Scientist: The target is the DUF6455 domain-containing protein from Stappia albiluteola: MDRMSEKASLMGRMITTVGAIDHIPTSQSGDGQLRRAATRCMGCGKPGECAEWLEEHQAGADHAPGFCPNGALFDEWKTAG

The starting antibody Fv, with heavy (HC) and light (LC) chains each numbered sequentially, is: VH: QVQLLESGAELARPGASVKLSCKASGYIFILYYMQWVRQRPGQGLEWIGAIDLYSGRTRYSQKFKGKATLTADTSSSTASMQLSSLASEDSAVYYCARLQYRNDYWGQGTSVTVSS VL: DIQMTQSPSSLSASLGGKVTITCKANQDISNKLAWYQHKPGKGPRLLIYYASRLQSGISSRFSGSGSGRDYSFSISNLEPEDAATYYCLQLYKSPYTFGGGTKLEIK

Predicted complex (target, then binder):
């Protein structure tokens, strides 16, 4: 499995699991936020913990786990939009 | 709009296998798990298992290990469950479901009848 | 595996009344519990998620409470349409598990 594709998939699944998928801004600023979020995931040293957390939260969660570098961004999307 | 459309009713003989399908539409298939649930006549709901639609990884209730096999085809957005070595106690209505933080969706149910 | 003990298994109540159903888990499930209504010929319907949060489009006559291992679900001002079987489902750790169900009859 391509490491880039794996981390992109984990990010998309995290956005979905925390209920932020329908709150991603559709503007150019939203595109920039999403690119920065992907960069944070590429630098995240915890893809195994992420995958395990996602498996444990198949039905959803209010917030991303504490180790997720994008937790604050996802929370912001849910309140702004 | 999200829809989960299950395959039609099945009539099978003891010892046979059947494959039930659940076609998803209206959302990005690989971002979710698909859950499977059954209800035998006069009995409660039982969780069977789930499949990660991206990786194909599965989890099963202990009762259904060896009985149910979950698969998915991302190109057709279809999740499937094969039930093997059918017996009369496998007669039930089977549901697929996408259980996600308040975004809960269920198929209409597939009736499986196992008769001698 | 997490076991959910739901009680009572059945009950009968009068129109306009109130009923309460309980589920007890054999370990802390951190409010990761949903309540479903199930009627013959239809798929289950989500009423309450996260133990106490009312699903969109569901009457406020339905409510949920509890924490840790002990959870309750109530229906107030009972209507004829409330006749159904109700289930809790723990969503804390896979394998997910349903309670045994409560069949509610309206007399």

Colleague: All structures and binding effects here are computed, not measured.

Scientist: What does HC Tyr33Val do?

Colleague: It is expected to hurt. In the parent, our best design so far, this tyrosine hydrogen-bonds to target Arg13 and lies against Glu55 and Gln58. Valine probably cannot span that distance, and the candidate has no reliable placement on the target.

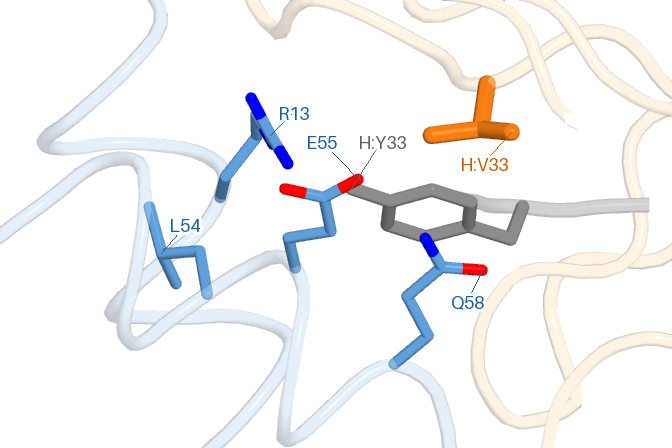
HC Tyr33Val near target Arg13, Glu55 and Gln58, with the old side chain gray, the new orange and target residues blue. Dashes in these pictures mark polar contacts in a single prediction; the text goes by what most predictions agree on, which may be fewer bonds.

Scientist: And LC Tyr96Lys?

Colleague: The calculation disfavors it. The CDR-L3 ring rests on target Gln58, whereas with lysine the complex is uncertain. A flexible, charged chain seems a poor substitute for a flat surface.

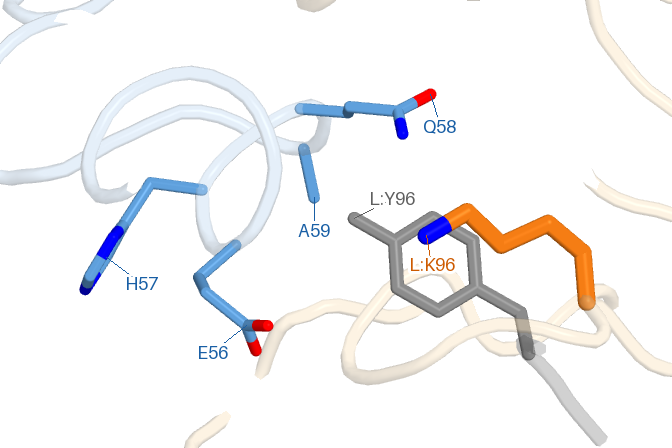
LC Tyr96Lys beside target Gln58 and Ala59.

Scientist: How about HC Arg59Val + HC Tyr101Gln + LC Ser94His?

Colleague: That scores below the parent, with no dependable pose. HC Arg59 normally forms a salt bridge with target Glu55, HC Tyr101 meets target Ala59, Gly60 and Asp62, and LC Ser94 grazes target Gln58. Losing the charge or the ring could matter, but the effects cannot be separated.

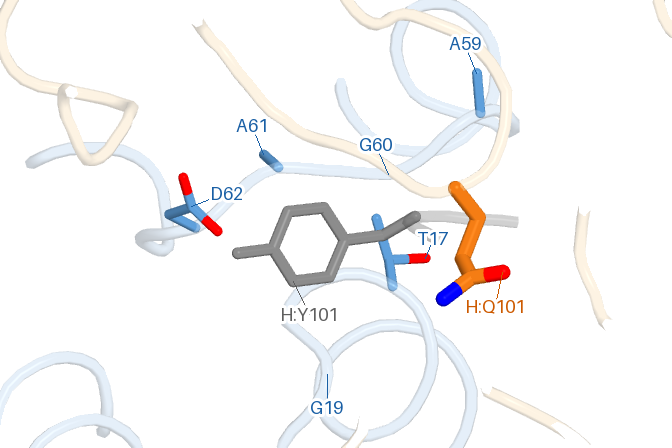
HC Tyr101Gln near target Ala59, Gly60 and Asp62.

Scientist: What happens with HC Leu31Ile?

Colleague: It is disfavored. Leucine fits against Gly12 and Arg13 on a target helix, while the isoleucine candidate cannot be placed confidently. Both are hydrophobic and equal in size, so branching nearer the backbone may spoil the fit.

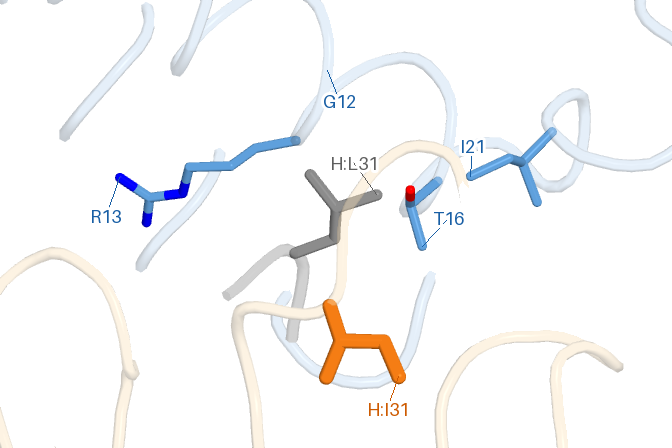
HC Leu31Ile beside target Gly12, Arg13 and Thr16.

Scientist: And HC Tyr33His?

Colleague: This is expected to hurt, and its contacts are unresolved. Histidine keeps a ring but is shorter and lacks the hydroxyl, so it may fail to link target Arg13 with Glu55 and Gln58.

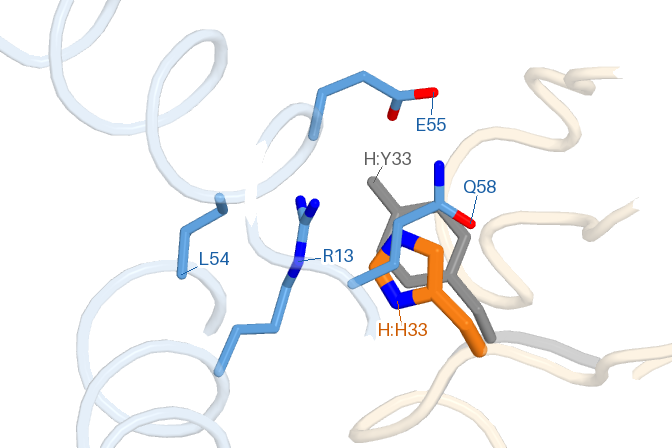
HC Tyr33His among target Arg13, Glu55 and Gln58.

Scientist: What about HC Asp52Tyr?

Colleague: It scores below the parent. The CDR-H2 aspartate pairs with positively charged target Arg13. Tyrosine removes the negative charge and adds bulk, either of which might explain why no clear binding mode emerges.

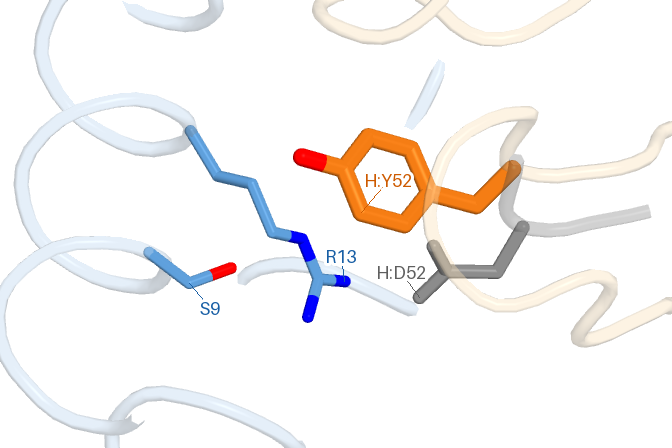
HC Asp52Tyr near target Ser9 and Arg13.

Scientist: How does HC Arg57Lys + LC Lys32Tyr + LC Leu91Ala fare?

Colleague: The calculation disfavors it and leaves its placement unsettled. In the parent, HC Arg57 salt-bridges target Glu55, LC Lys32 skims target His57 and Gly60, and LC Leu91 covers target Ala59. Lysine's different geometry or alanine's smaller surface might be responsible, though no edit is isolated.

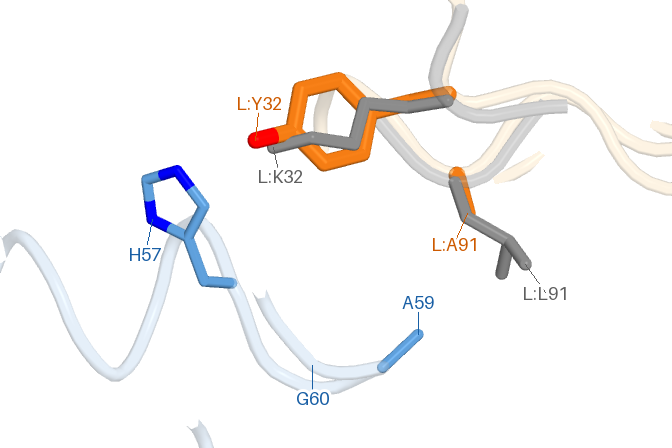
LC Lys32Tyr + LC Leu91Ala, laid onto the parent's pose, near target His57, Ala59 and Gly60.

Scientist: And HC Tyr33Ala + HC Leu99Pro + LC Ser94Gly?

Colleague: Together they are expected to hurt, and the modelled complex is unreliable. Alanine removes the ring reaching target Arg13, Glu55 and Gln58. The other two positions only brush the target around Gln58, but proline and glycine could reshape their loops.

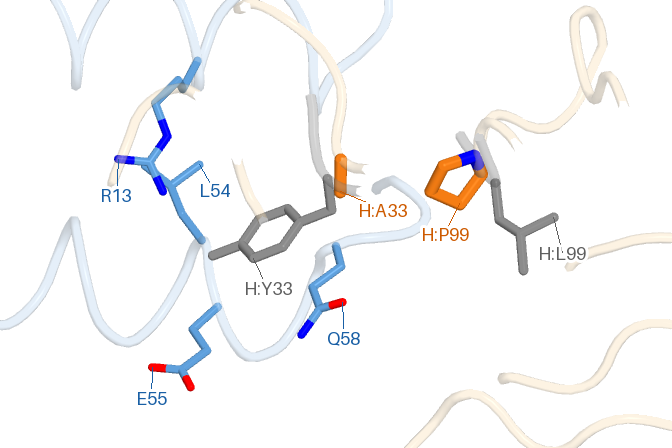
HC Tyr33Ala + HC Leu99Pro, laid onto the parent's pose, near target Arg13, Glu55 and Gln58.

Scientist: What of HC Arg59Tyr + LC Tyr50Leu + LC Leu91Ile?

Colleague: It scores below the parent, still the starting design. The edits respectively remove a salt bridge to target Glu55, replace a ring against Asp62, and reshape a side chain on Ala59. Without a trustworthy pose or single edits, the cause stays open.

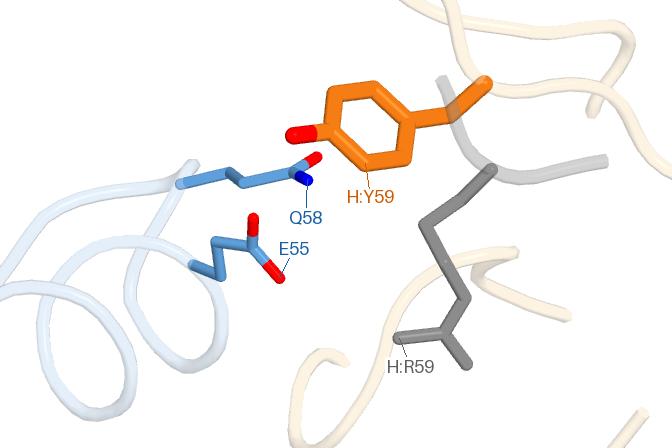
HC Arg59Tyr beside target Glu55 and Gln58.

Scientist: And LC Tyr96Trp?

Colleague: The calculation favors it, making this the new parent. Tyrosine lies against target Gln58, while tryptophan covers both Gln58 and Ala59. HC Gln100 also gains contact with target Ala59. Given the lysine result, this target loop seems to suit a broad aromatic face.

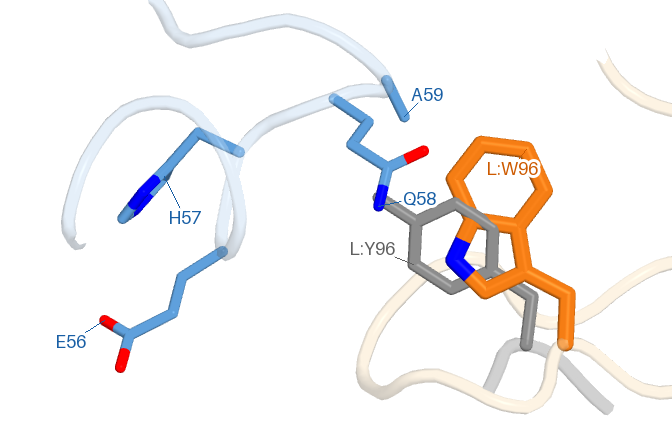
LC Tyr96Trp beside target Gln58 and Ala59.

Scientist: What about HC Leu31Gln + HC Tyr33Gln + LC Leu91Ile?

Colleague: That scores far below the parent, and its contacts cannot be trusted. In this parent, HC Leu31 touches target Gly12, Arg13 and Thr16, HC Tyr33 target Glu55 and Gln58, and LC Leu91 target Ala59. Polar glutamines plausibly pack less well, although the isoleucine may contribute too.

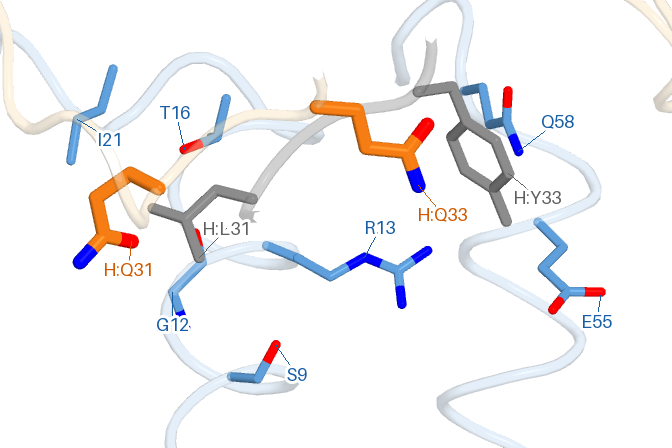
HC Leu31Gln + HC Tyr33Gln near target Arg13, Thr16, Glu55 and Gln58.

Scientist: And HC Leu31Ile + HC Tyr32Gln + LC Tyr92His?

Colleague: It is strongly disfavored, with no convincing complex. HC Leu31 and Tyr32 both lean on the target helix around Thr16, whereas LC Tyr92 hardly reaches target Glu56. The isoleucine is disfavored alone in the starting design, and losing the neighboring ring may compound that.

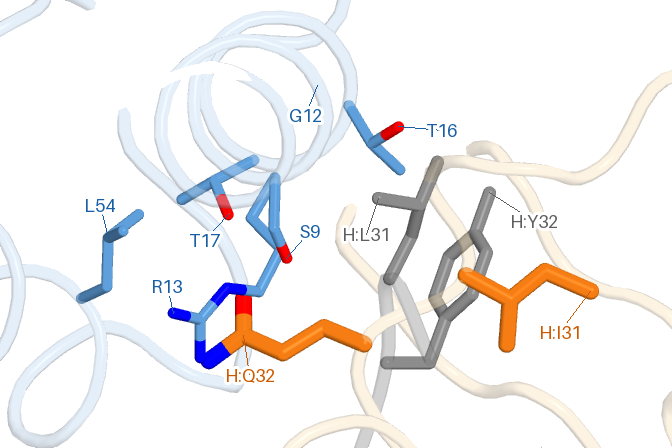
HC Leu31Ile + HC Tyr32Gln near target Gly12, Arg13 and Thr16.

Scientist: What does LC Ser94Leu do?

Colleague: It is expected to help and is carried forward. Serine makes no consistent contact in this parent, but leucine reaches target Glu55, probably against the nonpolar part of its side chain. HC Tyr33 also gains packing with target Leu54, and HC Arg59 with target Glu55.

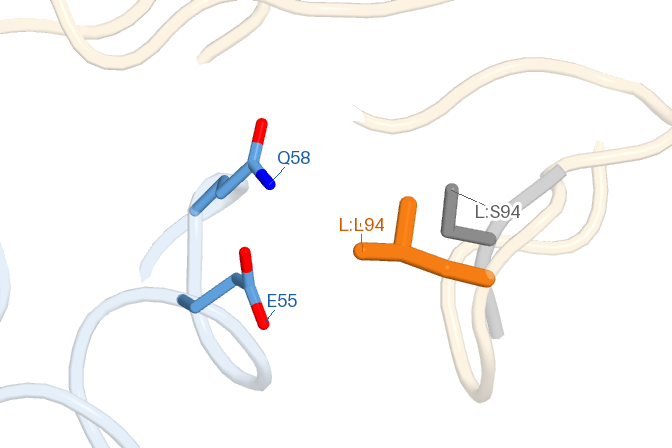
LC Ser94Leu beside target Glu55 and Gln58.

Scientist: How about HC Gln100Leu?

Colleague: It scores about level with the parent and is not kept. Either side chain sits against target Ala59, suggesting the amide adds little at this CDR-H3 position.

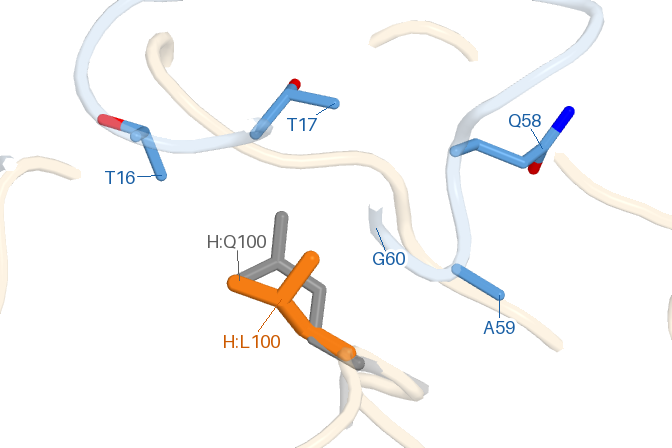
HC Gln100Leu near target Thr16 and Ala59.

Scientist: And LC Tyr92Gly?

Colleague: The calculation is essentially indifferent, so the parent stays. Tyrosine only grazes target Glu56 and glycine makes no lasting contact, so this ring appears dispensable.

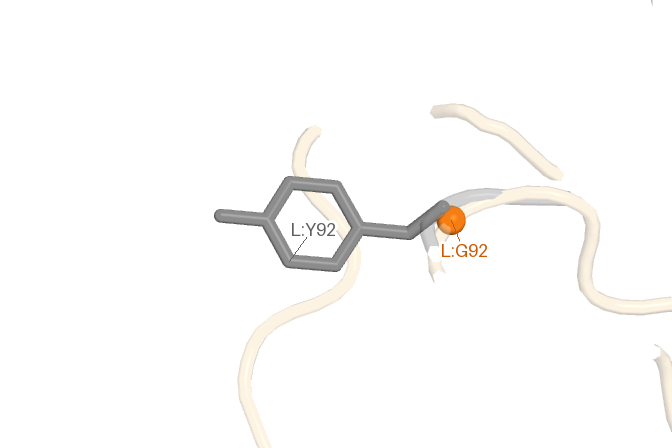
LC Tyr92Gly, with no target residue close enough to draw.

Scientist: What happens with HC Asp52Ser?

Colleague: It is expected to hurt. The salt bridge with target Arg13 dwindles to a faint contact. HC Arg59 gains a salt bridge to target Glu56 and LC Tyr50 settles against target Asp62, apparently without compensating. With both small and large neutral replacements disfavored, charge is probably what matters.

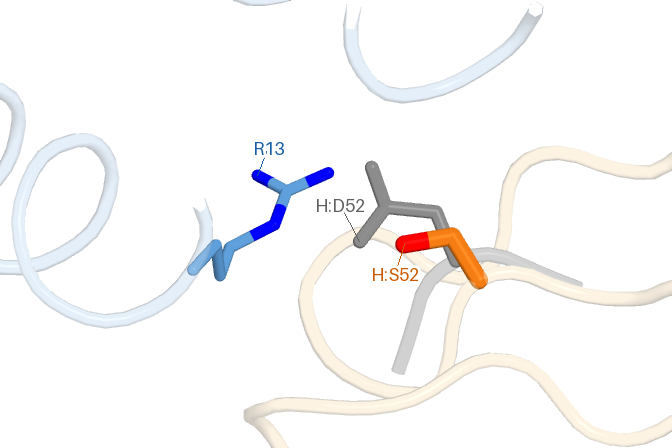
HC Asp52Ser beside target Arg13.

Scientist: And HC Leu53Thr + HC Gln100Leu + LC Leu91Val?

Colleague: This scores above the parent, and all three edits are kept. HC Leu100 reaches target Thr16 and Ala59, where glutamine meets only Ala59. LC Val91 preserves the contact with target Ala59, and HC position 53 has no steady contact either way. HC Arg59 gains a salt bridge to target Glu56. Since HC Gln100Leu alone is neutral, the gain seems to need at least one of the others, but the contacts do not say which.

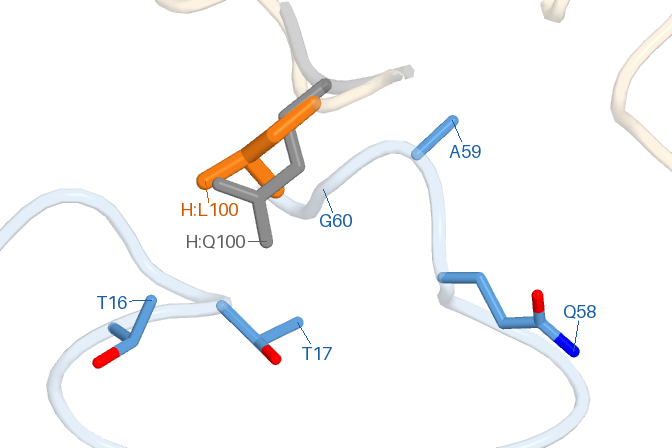
HC Gln100Leu near target Thr16, Gln58 and Ala59.

Scientist: Which design is best overall?

Colleague: That candidate, which combines HC Leu53Thr + HC Gln100Leu + LC Leu91Val + LC Ser94Leu + LC Tyr96Trp. It scores far above the start and has a confidently predicted interface. Its sequence is: VH: QVQLLESGAELARPGASVKLSCKASGYIFILYYMQWVRQRPGQGLEWIGAIDTYSGRTRYSQKFKGKATLTADTSSSTASMQLSSLASEDSAVYYCARLLYRNDYWGQGTSVTVSS VL: DIQMTQSPSSLSASLGGKVTITCKANQDISNKLAWYQHKPGKGPRLLIYYASRLQSGISSRFSGSGSGRDYSFSISNLEPEDAATYYCLQVYKLPWTFGGGTKLEIK

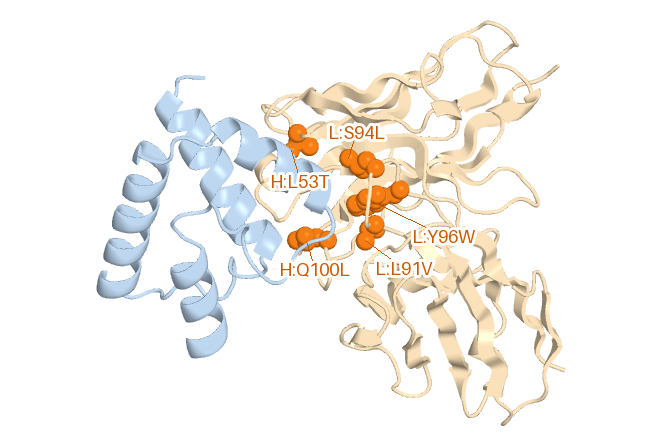
The whole final complex, with the target pale blue, the binder pale orange and side chains differing from the start as orange spheres.

Scientist: What does this target want from a binder?

Colleague: The predictions favor matched charges surrounded by close packing. Target Arg13 calls for an acidic partner at HC 52, with leucine at HC 31 and tyrosine at HC 33 alongside. Arginines at HC 57 and 59 meet the target's Glu55 and Glu56 patch, and LC Arg53 meets target Asp62, though no single edit tests them. The same caution applies to HC Tyr32, Gln35, Tyr54 and Tyr101, which complete the modelled interface.

The clearest predicted gains come from a broad aromatic at LC 96, over target Gln58 and Ala59, and leucine at LC 94, against target Glu55. Aliphatic side chains at HC 100 and LC 91 are favored as part of a combination. The calculation argues against neutralizing HC 52, shrinking HC 33, moving the branch at HC 31 or putting lysine at LC 96.